# Mutating a nanobody against a flavodoxin-like domain

The starting design is a 116-residue nanobody modelled against a helix, loop and strand of a flavodoxin-like domain-containing protein from a Bacillota bacterium. All structures and binding outcomes here are computed, not measured.

Target sequence: MRALILYSSTGKLDELVKGLESGLRSVGYDVQLMEAAAALSTPAVSAGRYDLICVGSPAEGLFGGSIAADVNAAIKHFSRLQGRPCAAFVKARLIGSSRSLRTLMEAMESQGAWVQDFAAVGTPADAYRLGRRLQSVQQL

Starting design: QVQLVESGGGLVQPRGSLRLSCAASGFISDIGLMSWYRQAPGKEREMVSTILILLGQTNYSDSVKGRFTISRDNAKNTVYLHMNSLKPEDTAVYYCNAKTLRGNPWGQGTQVTVSS

Modelled complex:
């Protein structure tokens, strides 16, 4: 089982992504990490070799409701997202996490991704728990 | 904290129809996504269908696409799975699941049996 974590190069997501990676590996995924900037720098990136794609952004906007531009662009840059199992996560903040999650999920589904789970994650432990429960996307 | 109760399972003949219900109670404004899963004997639990609660967008596994429809009734805080053209391979326990910011509760399941 192969998982990709595609995440914004902004918003200081590195520790949350490490928590998510650890959770995914604990339930049997081989995990690849990809920053949005790296995806945009690569001429051809395909979702087709992954059984699960987790997409992460900071919650942006004064009261939330937007996502980082780099990850939004990276979602559009990927090929073969149609019907692909995905999960969405945002770095938790006091106000606006839900609105930014909605925006992220809409961006993913506009490319045909099948969003099956989501979370606002504030700590690596939160991200770890998300990774562990994503076993239900593949098997229990 | 959200609680989910499934109902509507039963025994049905091939090509028959059933409607499953998942009634949500508690802190229901926190629900972002509702899903139906199923688990056949000796198999792993698999996702069948999802609905994004605020957006209303629906998705289906390939095995049920065109035969099953997920819908919601906001007044009753209930999500439905309309199952048509049922096949023996649809025999499973069907589970409702909610994704929220505070937890991801499961219902206890309802048995669907499609006999030949």
């Amino acid at each position: 089982m192969r998982a990709l974590i595609l995440y914004s190069s902004t918003g200081k997501l590195d520790e949350l992504v490490k928590g998510l990676e650890s959770g995914l590996r604990s339930v049997g995924y081989d995990v690849q990490l990809m920053e949005a900037a790296a995806a945009l720098s690569t001429p051809a990136v395909s979702a087709g070799r992954y059984d699960l794609i987790c997409v992460g952004s900071p919650a942006e906007g004064l009261f939330g409701g937007s996502i980082a531009a780099d990850v939004n662009a990276a979602i559009k840059h990927f090929s073969r997202l149609q019907g692909r199992p995905c999960a969405a996560f945002v770095k938790a903040r006091l106000i606006g996490s839900s609105r930014s999650l909605r925006t992220l999920m809409e961006a993913m589904e506009s490319q045909g991704a099948w969003v099956q789970d989501f979370a606002a994650v504030g700590t690596p432990a939160d991200a770890y728990r998300l990774g562990r429960r994503l076993q239900s996307v593949q098997q229990l | 904290q959200v609680q989910l109760v499934e109902s509507g399972g039963g025994l049905v003949q091939p090509r028959g129809s059933l409607r499953l219900s998942c009634a949500a109670s508690g802190f229901i404004s926190d629900i972002g996504l509702m899903s139906w899963y199923r688990q056949a004997p000796g198999k792993e639990r698999e996702m069948v269908s999802t609905i994004l609660i605020l957006l209303g967008q629906t998705n289906y596994s390939d095995s049920v696409k065109g035969r099953f429809t997920i819908s919601r009734d906001n007044a009753k805080n209930t999500v439905y799975l309309h199952m048509n053209s049922l096949k023996p391979e649809d025999t499973a326990v069907y589970y409702c699941n909610a994704k929220t910011l505070r937890g991801n509760p499961w219902g206890q399941g309802t048995q669907v049996t499609v006999s030949s």

Numbering is sequential along each chain and follows no antibody scheme. In the binder's CDR2, Leu52, Leu54 and Leu55 lie along the target helix carrying Arg102, Met105, Glu106 and Glu109. Binder Met47, Thr50 and Asn59 gather around the target's loop residue Trp114, with Thr50 hydrogen bonding to it. Binder Leu33 meets target Gln116 and Phe118, and binder Lys99 forms a salt bridge with Asp117 on the target strand.

## Leu52Met

Binder Leu52, in CDR2, rests against target Met105 and Glu109. Once Leu52Met is introduced, the nanobody is predicted to become a far tighter binder. This mutant becomes the working design, the best so far and the base for further mutations.

The pose shifts, and Met52 touches target Glu109, Trp114 and Val115. Binder Leu54 gains target Met105 and Glu106, while a few contacts with the target loop and strand lapse. A longer, unbranched side chain may fit better between helix and loop.

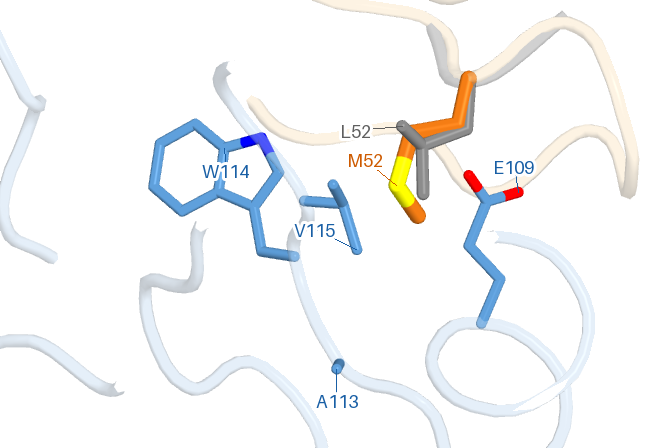
Leu52Met near target Glu109, Trp114 and Val115, with the old binder laid onto the new pose, the old side chain gray, the new one orange and target residues blue. Each close-up shows one of several predicted models, with close polar atoms joined by dashes; the description keeps to bonds found in a majority of the models.

## Gly32Tyr

Binder Gly32, in CDR1, only grazes target Met105 and Phe118. In terms of predicted binding, Gly32Tyr makes the binder far inferior to the working design.

The mutant has no reliable pose from which to read contacts. There may be too little room to seat a ring comfortably, or the loop may need glycine's backbone freedom.

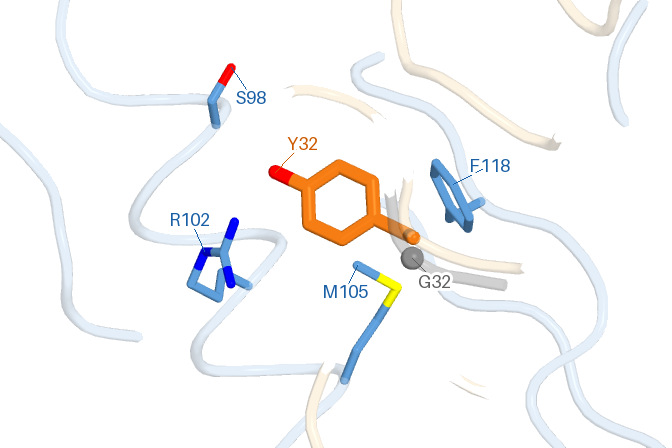
Gly32Tyr with target Ser98, Arg102, Met105 and Phe118.

## Ser29Ile

Binder Ser29, in CDR1, makes a backbone hydrogen bond to target Arg102 in the working design. The modelled interaction of the Ser29Ile mutant gains strength, and the mutation is carried forward.

Ile29 itself makes no lasting contact with the target. Binder Asp30 takes over the backbone hydrogen bond, and binder Ile31 settles against target Arg102 and Met105. The benefit therefore seems indirect, arising from how CDR1 is arranged.

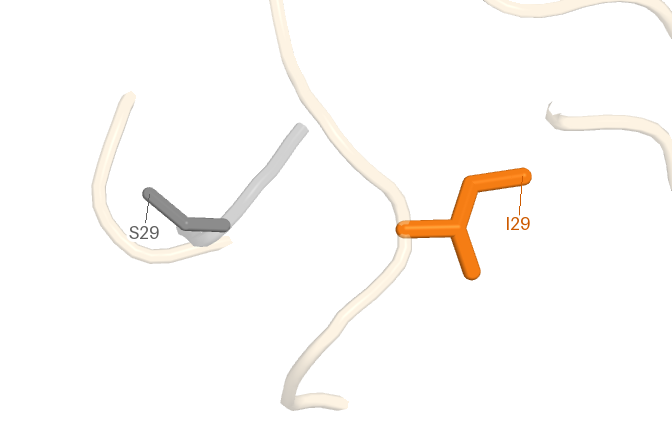
Ser29Ile, with the old binder laid onto the new pose and no target residue near enough to draw.

## Gly32Tyr in the Ile29 background

Binder Gly32 still lies at the edge of contact with target Met105 and Phe118. Gly32Tyr is assessed again, and the computed verdict is a large loss.

Here Tyr32 hydrogen bonds to target Arg102 and presses against it, Met105 and Phe118. However, the contacts just gained by binder Asp30 and Ile31 disappear. The ring probably displaces its neighbours, so a residue can gain contacts while the design as a whole suffers.

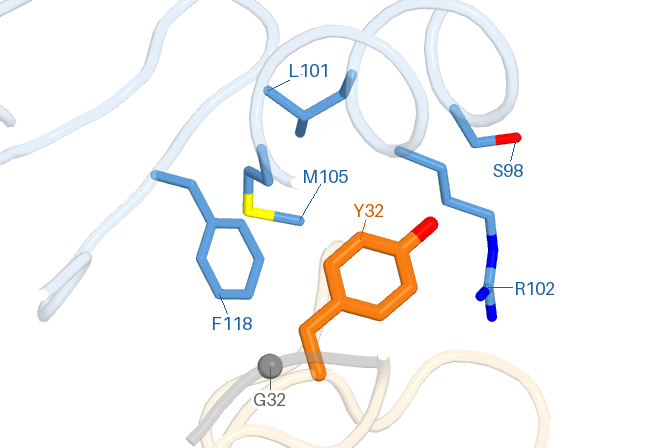
Gly32Tyr with target Ser98, Leu101, Arg102, Met105 and Phe118.

## Leu54Phe, Gln57Arg, Arg102Gly and Gly103Arg

In CDR2, binder Leu54 touches target Arg102, Met105 and Glu106, while binder Gln57 skims target Gln82, Glu109, Gly112 and Ala113. The binder's own Arg102 and Gly103, in CDR3, have no stable target contact. With all four mutations introduced, the nanobody is expected to bind more tightly, and it becomes the working design.

Phe54 lies on target Arg102 and Met105, and Arg57 forms a salt bridge with target Glu109. The new CDR3 residues find no steady partner. The pose shifts, bringing binder Met52 onto target Met105 and costing binder Asp30 its hydrogen bond. The ring and the charge pair are plausible contributors, but this mutant cannot separate the four changes.

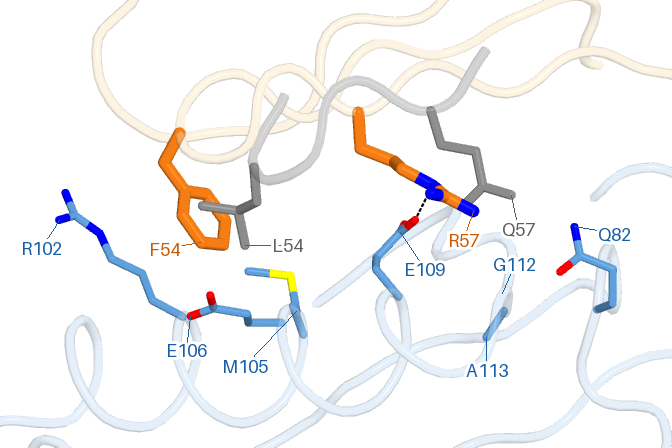
Gln57Arg and Leu54Phe with target Arg102, Met105, Glu106 and Glu109.

## Gly32Arg, Met52Phe, Phe54Trp and Lys99Asn

Binder Gly32 brushes target Phe118, and binder Lys99 touches target Asp117 and Phe118. Binder Met52 and Phe54 share target Met105 and reach target Val115 and Arg102, respectively. For binding the target, these mutations presumably leave the binder far inferior to the working design.

No dependable pose emerges. Enlarging three side chains may crowd the interface, and losing the lysine removes a positive charge beside target Asp117, but no single change can be blamed.

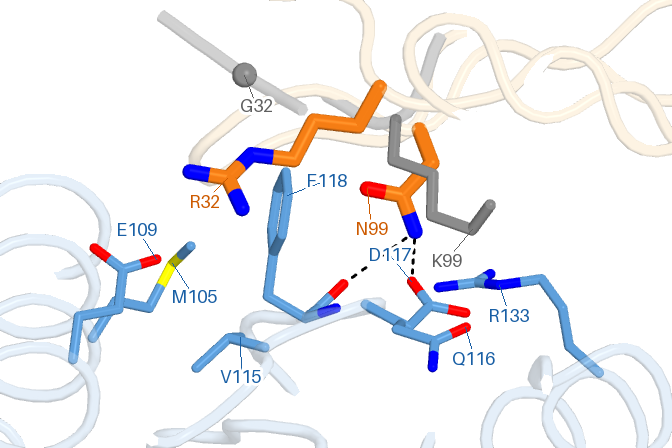
Lys99Asn and Gly32Arg with target Met105, Asp117, Phe118 and Arg133.

## Phe54Leu

Binder Phe54 covers target Arg102 and Met105, and this mutation restores the original leucine. The mutant's predicted interaction loses a great deal of strength against the working design.

Leu54 keeps target Arg102 but no longer reaches Met105. This isolates position 54 as important in the present background, probably because a flat ring spans both helix side chains better than leucine does.

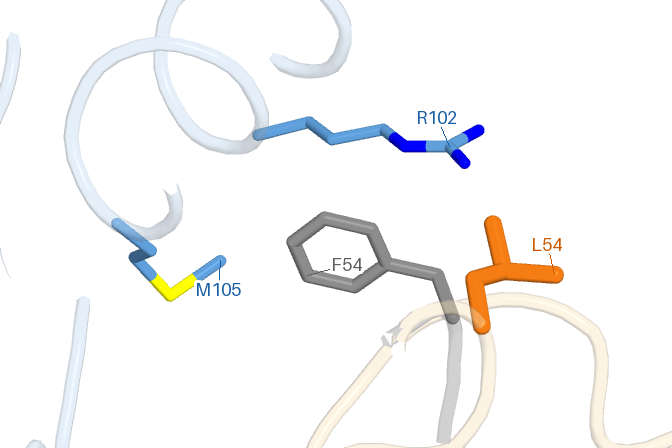
Phe54Leu with target Arg102 and Met105.

## Asn59Val

Binder Asn59, in CDR2, sits against target Trp114. Asn59Val is evaluated, and the predicted verdict is a large loss.

Val59 touches target Trp114 and Leu140, but the pose shifts. Binder Thr50 loses both its hydrogen bond and its packing with target Trp114, and binder Met47 leaves target Gln116. Valine branches close to the backbone, which may disturb the fit around the tryptophan.

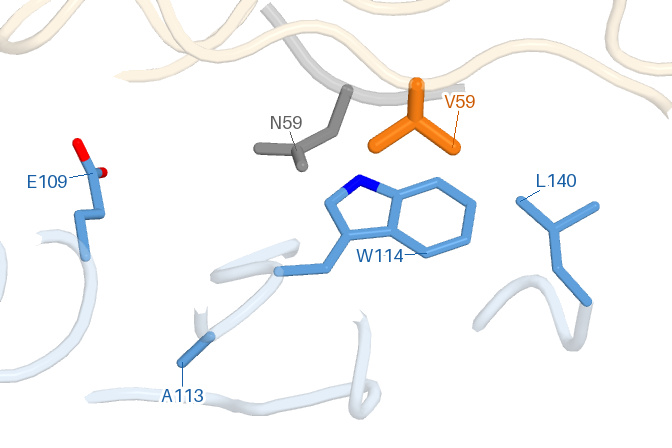
Asn59Val with target Glu109, Ala113, Trp114 and Leu140.

## Ile29Ser, Met52Leu, Phe54Leu and Arg57Gln

These mutations restore four starting residues. Binder Ile29 has no steady partner, while Met52, Phe54 and Arg57 together engage target Arg102, Met105, Glu109 and Val115. Once the reversions are in, the nanobody is computed to be a far weaker binder.

Ser29 stays unengaged, Leu52 and Gln57 touch target Glu109 with no salt bridge, and Leu54 hardly reaches target Arg102. Poorer coverage of the helix is a likely cause. The two retained CDR3 mutations appear unable to compensate.

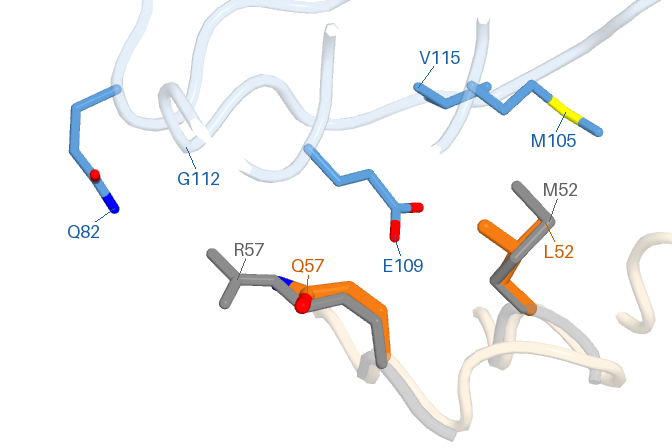
Arg57Gln and Met52Leu with target Met105, Glu109 and Val115.

## Leu33Ile

Binder Leu33, in CDR1, leans on target Gln116. In terms of expected binding, Leu33Ile puts the binder on par with the working design, and it is not kept.

Ile33 touches target Val115, Gln116 and Phe118, and binder Ile31 also reaches Phe118. The site seems to tolerate a similarly sized aliphatic residue, though the added contacts bring no clear benefit.

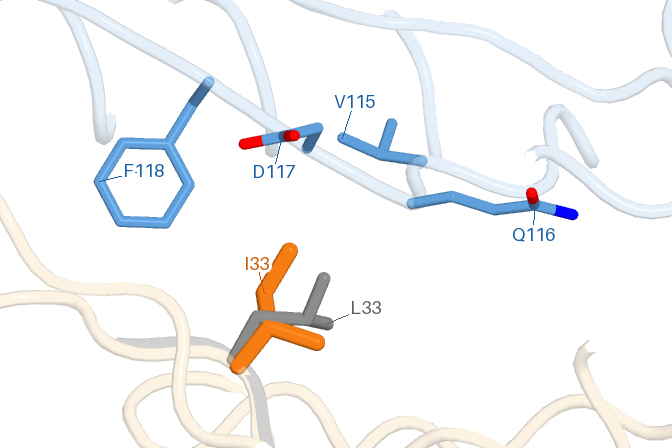
Leu33Ile with target Val115, Gln116, Asp117 and Phe118.

## Leu33Phe

The same binder leucine beside target Gln116 now becomes an aromatic residue. The modelled interaction of the Leu33Phe mutant loses strength against the working design.

Phe33 reaches target Met105, Val115, Gln116 and Phe118, and the pose shifts. Binder Arg57 and Asn59 gain hydrogen bonds to the target loop, but Thr50 loses its own, and Met47 comes off target Trp114 and Gln116. The bulkier ring may lever the binder out of its preferred seat.

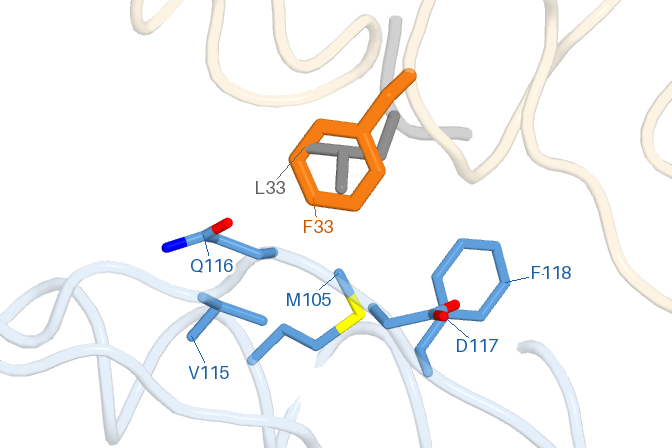
Leu33Phe with target Met105, Val115, Gln116 and Phe118.

## Thr50Asp

Binder Thr50, in CDR2, lies against target Trp114 and hydrogen bonds to it. For Thr50Asp, the computed verdict is neutral, so threonine stays.

Asp50 preserves both interactions. Binder Met47 adds a contact with target Gln138, and binder Arg57 hydrogen bonds to the backbone of target Val115. Keeping a polar partner for the tryptophan may matter more than which of these two residues supplies it.

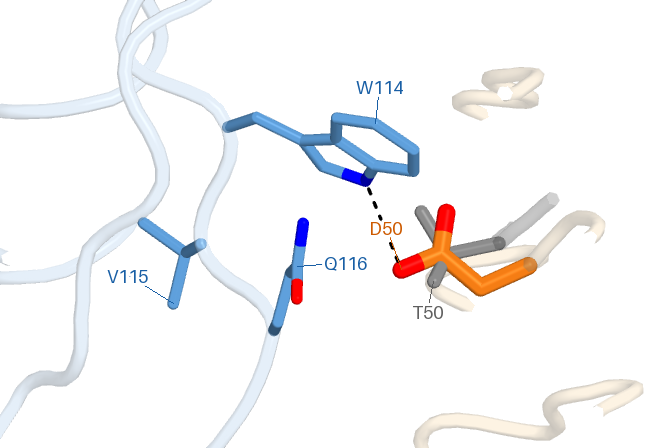
Thr50Asp with target Trp114, Val115 and Gln116.

## Leu33Tyr, Asn59Lys, Thr100Ile and Leu101Tyr

Binder Leu33 and Asn59 touch target Gln116 and Trp114, respectively. In CDR3, Thr100 grazes target Phe118, and binder Leu101 rests on target Ser98 and Phe118. With these mutations in place, the nanobody becomes a far weaker binder in the prediction.

Its placement is too uncertain to interpret. Tyr33 may repeat the crowding suspected for Phe33, but any of the four changes could contribute.

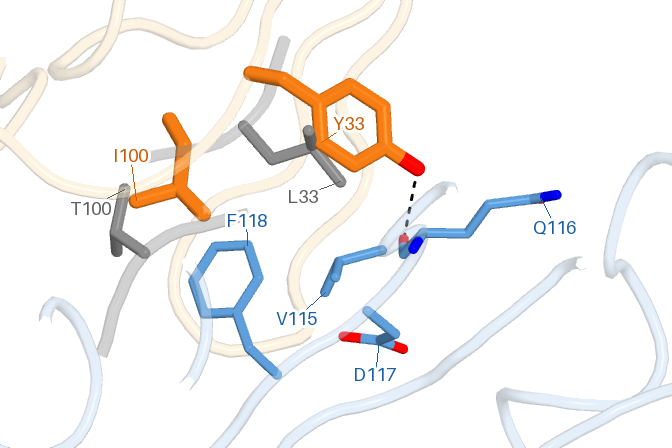
Leu33Tyr and Thr100Ile with target Val115, Gln116, Asp117 and Phe118.

## Phe54Tyr

This mutation adds a hydroxyl to the binder ring lying on target Arg102 and Met105. For predicted binding, Phe54Tyr makes the binder inferior to the working design.

Tyr54 keeps both contacts and adds a hydrogen bond to the backbone of target Arg102, so the contacts do not explain the loss. Stripping water from the hydroxyl may cost more than the bond returns.

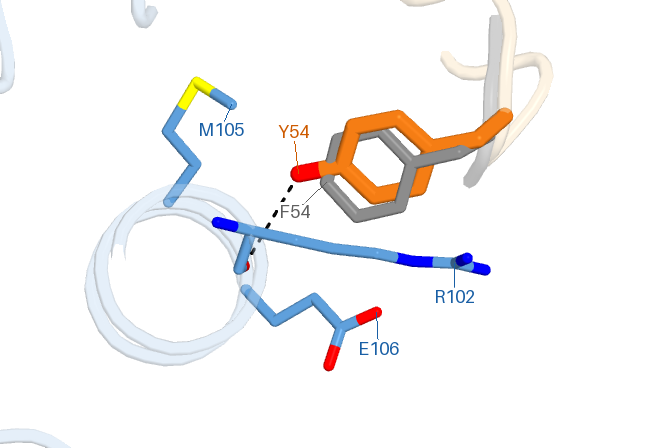
Phe54Tyr with target Arg102, Met105 and Glu106.

## Phe54Tyr and Asn59Thr

Binder Phe54 contacts target Arg102 and Met105, and binder Asn59 contacts target Trp114. The double mutant's computed interaction loses much of its strength relative to the working design.

Tyr54 keeps the helix contacts, and Thr59 both touches and hydrogen bonds to target Trp114. Yet the pose shifts and binder Thr50 lets go of that tryptophan, as it does with Val59. The loss exceeds that of Phe54Tyr alone, again suggesting that branching near the backbone suits position 59 poorly.

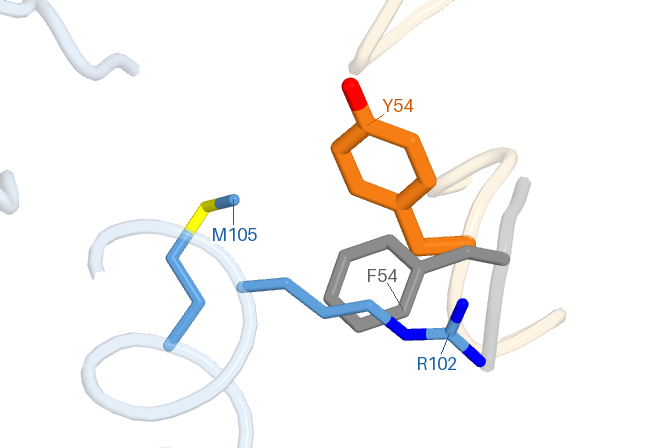
Phe54Tyr in the double mutant, with target Arg102 and Met105.

## Ile31Tyr, Met52Trp, Phe54Gln and Lys99His

Binder Ile31 lightly touches target Arg102. Binder Met52 and Phe54 together cover target Arg102, Met105 and Val115, and binder Lys99 meets target Asp117 and Phe118. The four mutations are assessed together, and the predicted verdict is a large loss.

The mutant finds no convincing pose. Tryptophan may be too bulky at 52, and glutamine removes the ring at 54, but the individual effects are unresolved.

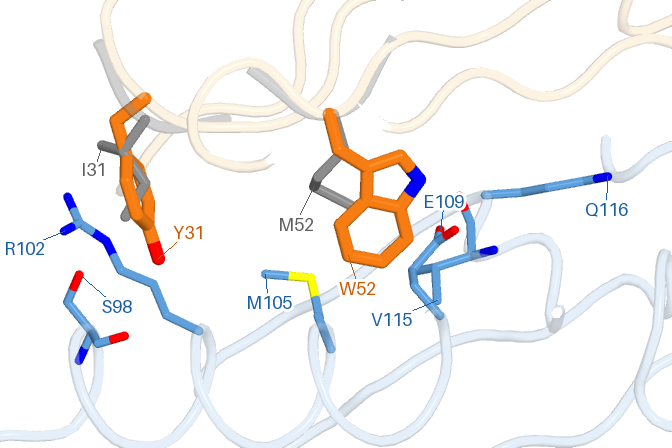
Met52Trp and Ile31Tyr, with the mutant laid onto the earlier design's pose near target Arg102, Met105, Glu109 and Val115.

## Ile29Phe and Arg57Lys

Binder Ile29 has no persistent target contact, while binder Arg57 lies against target Glu109 in a salt bridge. Once both mutations are introduced, the nanobody is predicted to become a tighter binder, and both are kept.

Phe29 also lacks a steady partner, and Lys57 retains the salt bridge without the packing. These contacts do not explain the gain, and neither mutation can be credited alone.

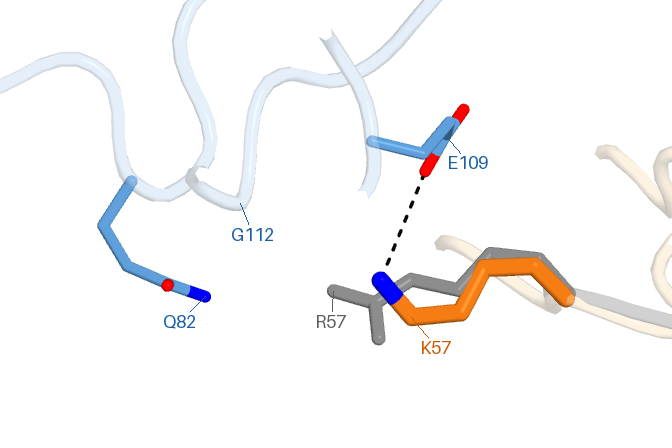
Arg57Lys with target Gln82, Glu109 and Gly112.

## The resulting design

The Ile29Phe and Arg57Lys mutant is the best design overall, with a confidently modelled interface and far better predicted binding than the start. Relative to the starting design, it carries Ser29Phe, Leu52Met, Leu54Phe, Gln57Lys, Arg102Gly and Gly103Arg.

Final design: QVQLVESGGGLVQPRGSLRLSCAASGFIFDIGLMSWYRQAPGKEREMVSTIMIFLGKTNYSDSVKGRFTISRDNAKNTVYLHMNSLKPEDTAVYYCNAKTLGRNPWGQGTQVTVSS

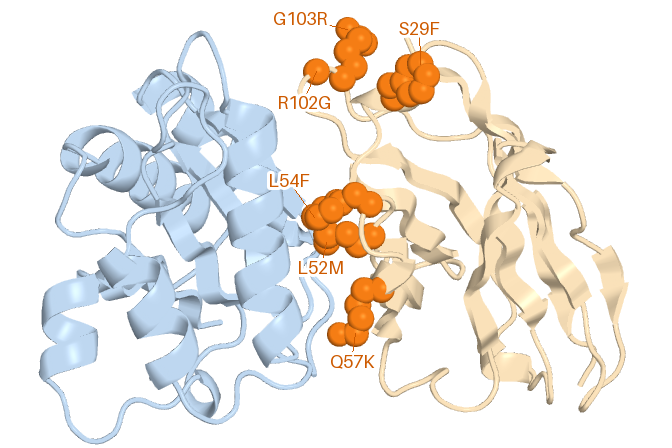
The whole final complex, with the target pale blue, the binder pale orange and side chains that differ from the start as orange spheres.

## What this target wants from a binder

Along the target helix, the predictions favor a CDR2 with flexible methionine at 52, reaching target Met105 and Val115, and phenylalanine at 54, over target Arg102 and Met105. Leucine does worse at both positions, as does tyrosine at 54. The best designs also pair a positive residue at 57 with target Glu109, although that charge is never tested alone.

Around target Trp114, they favor binder Met47 and Asn59 with a small hydrogen-bonding residue at 50, either threonine or aspartate. Every mutant seen to lose that bond fares worse. Near the target strand, the best design keeps binder Leu33, where isoleucine is also tolerated, along with Lys99 beside target Asp117 and Leu101 on target Phe118. Binder position 29 can matter without steady contact, perhaps by shaping CDR1.

The predictions disfavor bulk in place of binder Gly32, an aromatic ring at 33, and valine or probably threonine at 59. Extra contacts at one position tend not to help when they displace those the neighbouring residues already make.